The target was an HTH asnC-type domain-containing protein: MPGIDEKDREILRILRKEGRITLTELGKRVGLSPASVKNRVEKLEKLGAIRGYSAIVDPAFLDEYVQAFFELKLAIDDHTIDPILRRIARLEEVQSLYRRSGERQILVRASFHDTDEVKAFAGRLKRFFGKNLERVEVTLIIDTFKENWVSGEGKRR

The starting binder was a nanobody (VHH) of 119 residues: EVQLVESGGGLVQPGGSLTLSCAASGFDIDVYSMAWYRQAPGKKRELVAGIKPFGDTEYMDSVKGRFTISRDNAKNSVYLQMNSLRAEDTAVYYCATDYDDRSDDYNVWGQGTLVTVSS

Modelled complex:
Amino acid sequence: MPGIDEKDREILRILRKEGRITLTELGKRVGLSPASVKNRVEKLEKLGAIRGYSAIVDPAFLDEYVQAFFELKLAIDDHTIDPILRRIARLEEVQSLYRRSGERQILVRASFHDTDEVKAFAGRLKRFFGKNLERVEVTLIIDTFKENWVSGEGKRR
Amino acid sequence: EVQLVESGGGLVQPGGSLTLSCAASGFDIDVYSMAWYRQAPGKKRELVAGIKPFGDTEYMDSVKGRFTISRDNAKNSVYLQMNSLRAEDTAVYYCATDYDDRSDDYNVWGQGTLVTVSS
């Protein structure tokens, strides 16, 4: 990995769990000065090793009470559909979007106020793909135990 | 900066033909639904023809077999070929798209082009 050493990897492992860690505390953990850690973090951002920062939010605080997966079987799934996938990825309700091996090639995770919105979104996906969408299967998420290397359970108490 | 600009309207005799064009700028049409609507004086705006990203089309009943919608993603344009025109086809024709992802409806509109079918 060009430009990446073991200290850089250690920084990445800490940051993906603790995105708000201070440079001072990060330096203590990896054995580097705050200035050295800052330079390394900036390098990792420029290289694209750090793609961004965001909070892991409990959706109930945004009145989003239902989360669902949408599994799509497409008649045609090649690079020509990438632009429509990118459009779907920009929708506010969409949390994640993957192309997978197997029959149901596309997996969407999205967050909603209620099940009526889940139904409406399934209809929207059918309109995006038209005849190319052979099947959509909707699975409601009952509980989230972990999300992005961080517990999905409320432990702020 | 997102715009739809219609052209090709004009005066035509009954039984004649006309091609409307809609040029899009500020976005690529390839992943969006595109449509032609029309509005005659004193009437509600009505869907004439639509085309989805993967080519599925729909038409109002009175224009089926006479009108054809098409898209050219390379030219970022949508067309309406109108054949066998009738007096009742006289209207302002609007191009529309569902570009604004906050709504599932057609939500971005052009200014319109007038089609007059008259002897």

The site lay on two helical stretches of the target and their adjoining loops. It combined nonpolar residues (Ile81, Pro83, Ile84, Leu91, Phe128 and Phe129) with basic ones (Arg87, Arg90, Arg124, Arg127 and Lys131). In the starting design, the binder's CDR1 loop lay against the first helix, CDR2 reached the isoleucines, the phenylalanines and the Lys131 loop, and CDR3 met the arginines with Asp98, Asp101 and Asp104. All structures were computed, and every verdict on binding is a prediction from a modeled interface rather than a measurement.

The first variant had valine in place of Phe54, a CDR2 residue whose ring rested against the target's Ile81, Ile84, Phe128 and Phe129. Introducing valine into the binder decreased its predicted affinity for the target. No reliable bound arrangement emerged, perhaps because valine was too short to span this nonpolar patch. The starting sequence remained the working design.

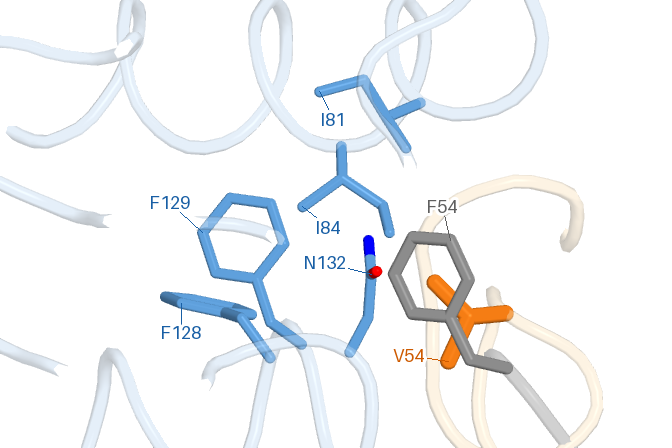
Valine (orange) in place of the binder's Phe54 (gray), with target residues Ile81, Ile84, Phe128, Phe129 and Asn132 in blue. Dashes in these pictures mark polar contacts in a single prediction; some don't hold up in repeat predictions, and the text doesn't count them.

In CDR1, proline was put in place of Val31, which touched the target's Pro83, Ile84 and Arg87 and hydrogen-bonded to Arg87 through its backbone. The predicted outcome for engagement of the target was an improvement, and Pro31 entered the working design. Proline kept all of valine's contacts, and the neighboring Asp30 now met the target's Pro83, although Arg124 lost its salt bridge to the binder's Asp101 and its packing with Asp104. The ring may have steadied the loop in a shape suited to the helix.

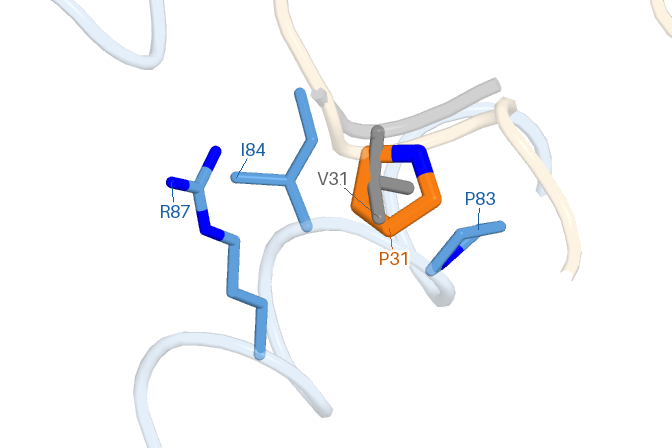
Proline in place of Val31, with the target's Pro83, Ile84 and Arg87.

Next came tyrosine in place of Asp56, a CDR2 residue that lay against the target's Gly130 and Lys131 and hydrogen-bonded to the Lys131 backbone. This binder was expected to bind far less avidly than the working design. It could not be placed on the target with confidence. A bulky ring probably could not reproduce aspartate's short polar link to the loop, and Asp56 stayed.

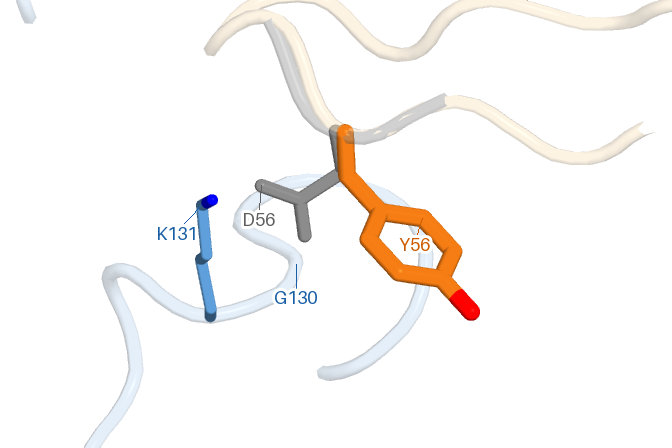
Tyrosine in place of Asp56, beside the target's Gly130 and Lys131.

Isoleucine was tried in place of Ser33, a CDR1 residue that only grazed the target's Arg87. With this replacement applied, modeled binding was reduced, and serine was kept. Ile33 reached the target's Arg127, and the binder's Asp101 regained its salt bridge to Arg124, so the contacts did not explain the loss. Isoleucine's branch close to the backbone may have fitted poorly.

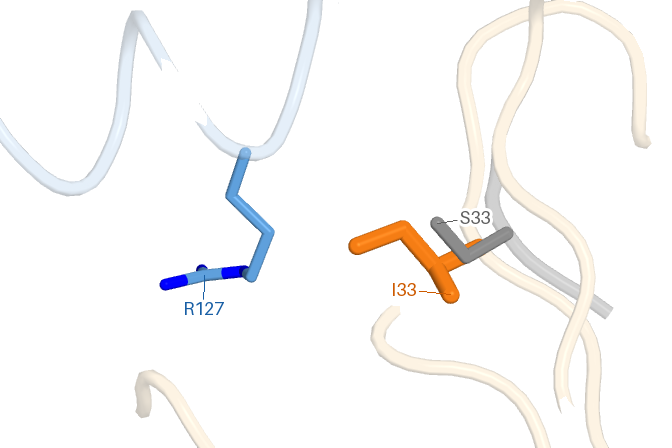
Isoleucine in place of Ser33, with the target's Arg127.

Another variant carried leucine in place of Phe54, which in the working design contacted the target's Ile81, Ile84, Phe129 and Asn132. In this variant, predicted recognition of the target was better, and Leu54 was carried forward. Leucine touched the same residues, leaving the gain without an obvious source. It plausibly settled into the patch more easily than a rigid ring while retaining reach that valine lacked.

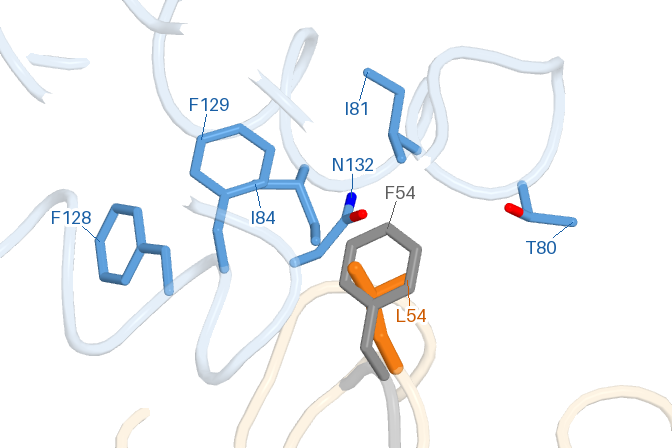
Leucine in place of Phe54, among the target's Thr80, Ile81, Ile84, Phe128, Phe129 and Asn132.

Tryptophan then went in place of Tyr32, the CDR1 residue that lay along the target's Arg87 and hydrogen-bonded to Arg90. With tryptophan, computed binding came out far weaker than for the working design, so Tyr32 stayed. The model gave no dependable complex. Tryptophan can stack on arginine, but its larger ring system and lack of a hydroxyl may have prevented it from serving both arginines.

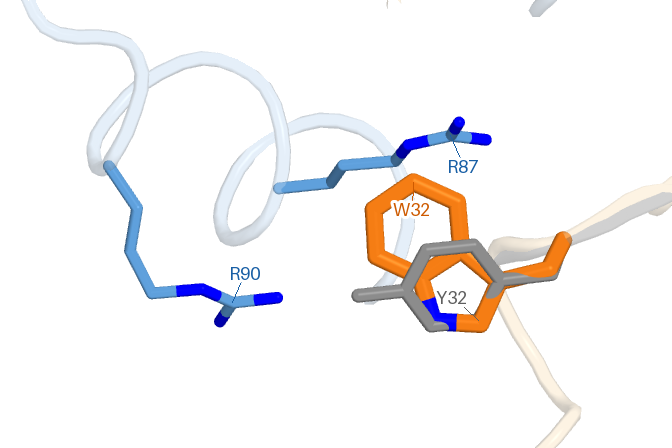
Tryptophan in place of Tyr32, overlaid on the earlier design's pose with the target's Arg87 and Arg90.

In CDR2, isoleucine was put in place of Leu54, which sat against the target's Ile81, Ile84, Phe129 and Asn132. Introducing this isomer sharply decreased predicted affinity, and it was set aside. The binder's position became uncertain. Since the two side chains match in size and are similarly nonpolar, the position of the branch was the likely difficulty.

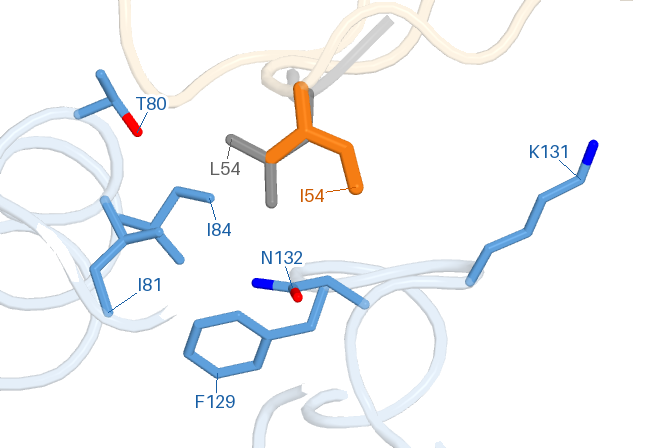
Isoleucine in place of Leu54, with the target's Thr80, Ile81, Ile84, Phe129, Lys131 and Asn132.

Glycine in place of Asp56 removed the CDR2 side chain that touched the target's Lys131 and bonded to its backbone. The modeled outcome for engagement was a large loss, and aspartate was retained. No convincing bound structure was found. Together with the tyrosine variant, this suggested that aspartate's own interaction mattered, although glycine may also have loosened the loop.

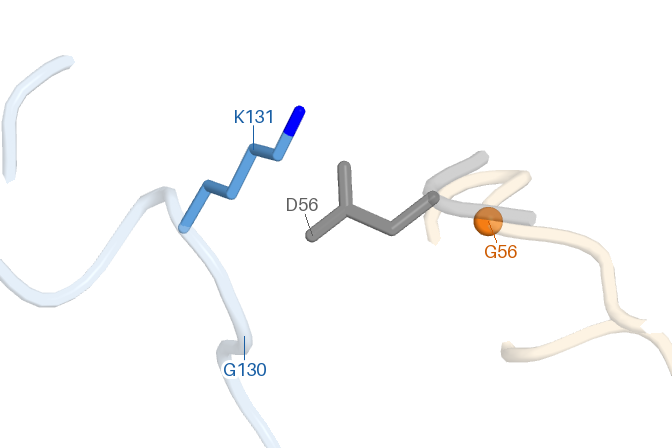
Glycine in place of Asp56, with the target's Gly130 and Lys131.

The next replacement was isoleucine in place of Asp30, a CDR1 residue that leaned on the target's Pro83. The resulting binder was expected to bind about as avidly as the working design, which kept Asp30. Isoleucine also touched Pro83, and the salt bridge from the binder's Asp101 to Arg124 returned. The contact with proline apparently required no charge and gained little from a nonpolar partner.

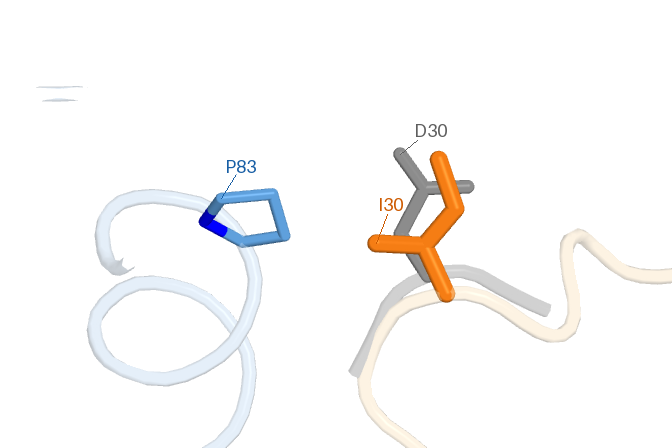
Isoleucine in place of Asp30, next to the target's Pro83.

Valine was then tested in place of Leu54, the CDR2 contact for the target's Ile81, Ile84, Phe129 and Asn132. With valine applied, predicted binding was greatly reduced, and leucine stayed. The complex could not be modeled reliably. Valine shares isoleucine's early branch and is shorter still, so both shape and reach may have counted against it.

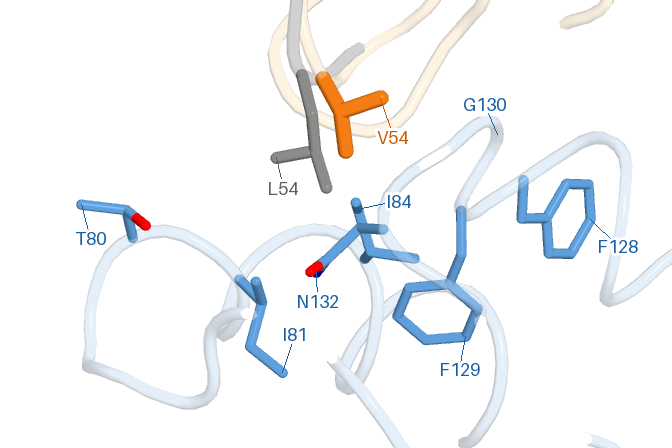
Valine in place of Leu54, with the target's Thr80, Ile81, Ile84, Phe128, Phe129, Gly130 and Asn132.

Glutamine was put in place of Tyr32, which joined CDR1 to the target through packing with Arg87 and a hydrogen bond to Arg90. In the glutamine variant, computed recognition was much poorer, and tyrosine was kept. Gln32 hydrogen-bonded to Arg87 but made neither of the original contacts. A flexible amide seemed a poor substitute for a ring that could lie along one arginine while reaching another.

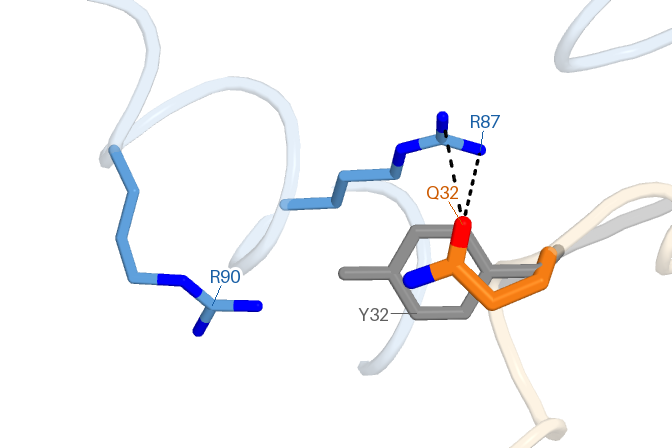
Glutamine in place of Tyr32, with the target's Arg87 and Arg90.

Glutamate in place of Leu54 brought a charge to the CDR2 position facing the target's Ile81, Ile84, Phe129 and Asn132. With glutamate, predicted binding came out far weaker than for the working design, which was left as it was. The variant had no well-defined placement. Although the wider site was basic, this patch was mostly nonpolar, and burying a carboxylate there was probably costly.

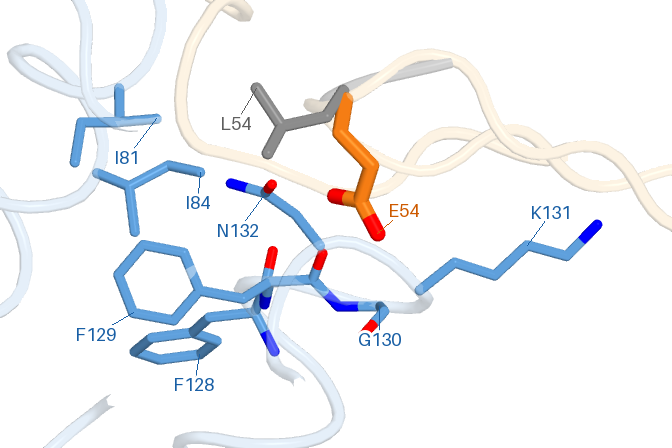
Glutamate in place of Leu54, overlaid on the earlier design's pose with the target's Ile81, Ile84, Phe128, Phe129, Gly130, Lys131 and Asn132.

Next door in CDR2, tryptophan went in place of Pro53, which touched the target's Ile84. Introducing it greatly decreased modeled affinity, and proline stayed. Trp53 contacted Ile84 and Phe128 and hydrogen-bonded to the Phe128 backbone, while the binder's Asp101 regained its salt bridge to Arg124. However, the binder shifted, and its Leu54 came away from the target's Ile81, Ile84 and Phe129. The large ring appeared to win local contacts at the expense of more valuable ones.

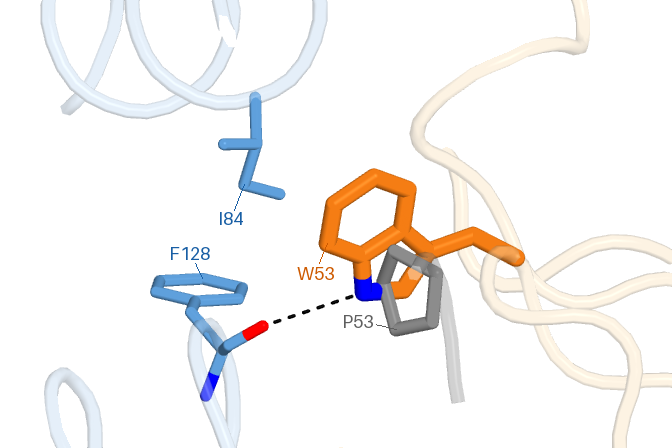
Tryptophan in place of Pro53, with the target's Ile84 and Phe128.

Phenylalanine was tried in place of Pro31, the CDR1 residue nestled against the target's Pro83, Ile84 and Arg87, with a backbone hydrogen bond to Arg87. The predicted outcome for engagement was a heavy loss, so Pro31 remained. No trustworthy complex resulted. A space that accommodated valine and proline was probably too tight for an aromatic ring.

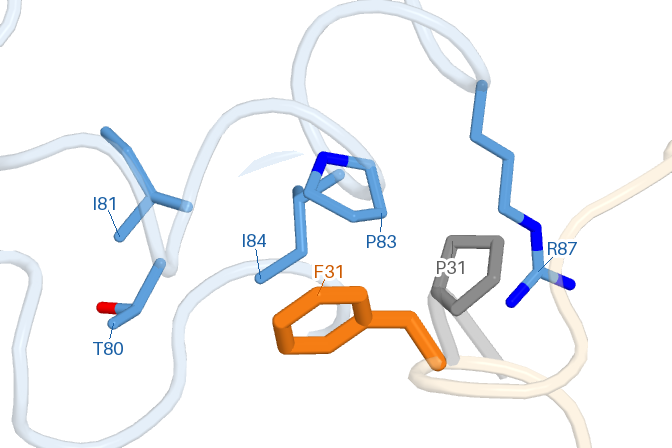
Phenylalanine in place of Pro31, with the target's Thr80, Ile81, Pro83, Ile84 and Arg87.

Leucine was put in place of Ser33, a CDR1 residue with no consistent target contact in the working design. This binder was expected to bind more avidly, and Leu33 was adopted. Leucine lay against the target's Arg127 and Phe128, and the binder's Lys52 also met Arg127. At the target's Arg124, the binder's Asp101 regained its salt bridge while Asp104 traded its own for packing. Branching farther from the backbone may have let leucine reach Phe128, which isoleucine had not done, although isoleucine was tested before Leu54 was present.

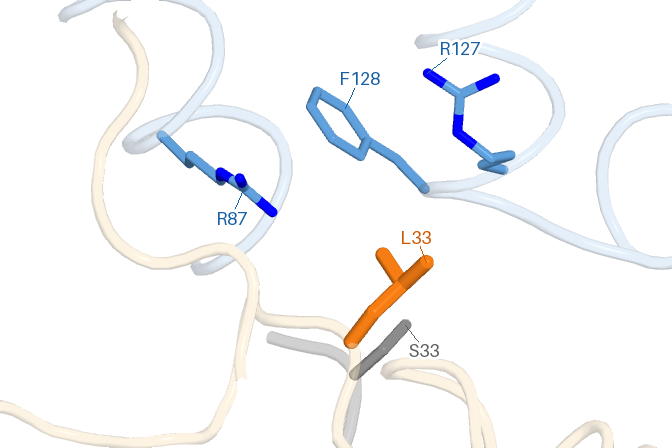
Leucine in place of Ser33, with the target's Arg87, Arg127 and Phe128.

Arginine followed in place of Leu33, the CDR1 contact for the target's Arg127 and Phe128. With arginine applied, computed binding was greatly reduced, and leucine was retained. Arg33 still touched Arg127, bringing two positive charges close together, but no longer met Phe128. Repulsion and lost nonpolar contact likely outweighed the gains elsewhere, where the binder's Asp56 touched Gly130 and its Asp104 formed a salt bridge with Arg124.

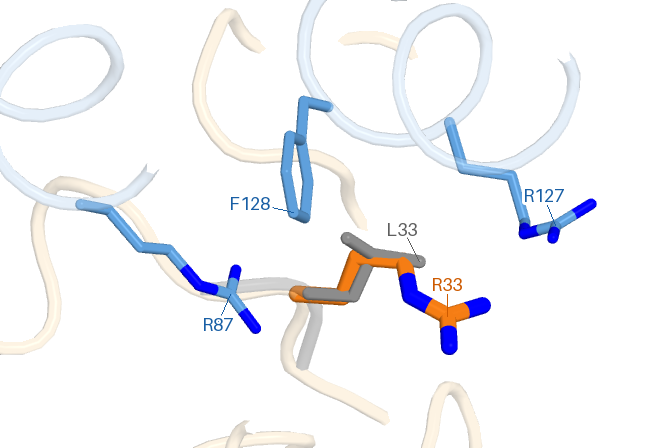
Arginine in place of Leu33, with the target's Arg87, Arg127 and Phe128.

Threonine was tested in place of Asp30, which rested on the target's Pro83 from CDR1. In the threonine variant, predicted recognition was essentially intact, and the working design kept aspartate. Thr30 made the same contact, again suggesting a position with little preference among the side chains tried.

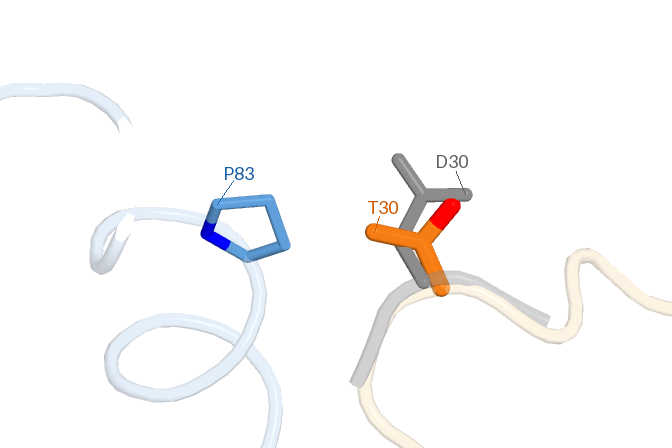
Threonine in place of Asp30, beside the target's Pro83.

The best design of the series had proline in place of Val31, leucine in place of Ser33 and leucine in place of Phe54. Its predicted binding was far better than that of the start, and its interface was modeled with moderate confidence.

Its sequence was: EVQLVESGGGLVQPGGSLTLSCAASGFDIDPYLMAWYRQAPGKKRELVAGIKPLGDTEYMDSVKGRFTISRDNAKNSVYLQMNSLRAEDTAVYYCATDYDDRSDDYNVWGQGTLVTVSS

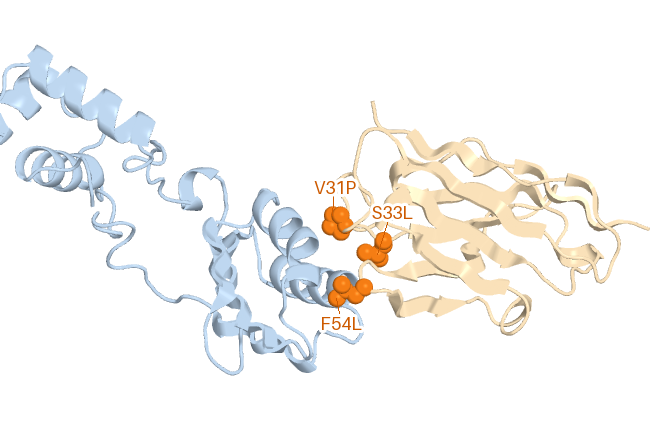
The whole final complex, with the target in pale blue, the binder in pale orange and the side chains that differ from the start as orange spheres.

For this target, the predictions favored closely fitted nonpolar side chains flanked by acidic ones. In the binder's CDR1, they favored a compact proline at 31 against the target's Pro83, Ile84 and Arg87, tyrosine at 32 for Arg87 and Arg90, and leucine at 33 for Arg127 and Phe128. In CDR2, they favored proline at 53 and leucine at 54 over the target's isoleucines and phenylalanines, with aspartate at 56 for the Lys131 backbone. The binder's Asp98, Asp101 and Asp104 in CDR3 supplied salt bridges to the target's Arg87, Arg124 and Arg127, but were never replaced, so their importance rested on the modeled contacts alone. Binder position 30 was tolerant, accepting aspartate, isoleucine and threonine about equally.

The predictions disfavored larger rings at binder positions 31, 32, 53 and 56, loss of the ring at 32 or the side chain at 56, and branching next to the backbone at 33 and 54. They also disfavored a positive charge at 33, beside the target's Arg127, and a negative charge at 54, in the nonpolar patch. Added contacts alone did not ensure better predicted binding, and the favored side chains were those that fitted without dislodging their neighbors.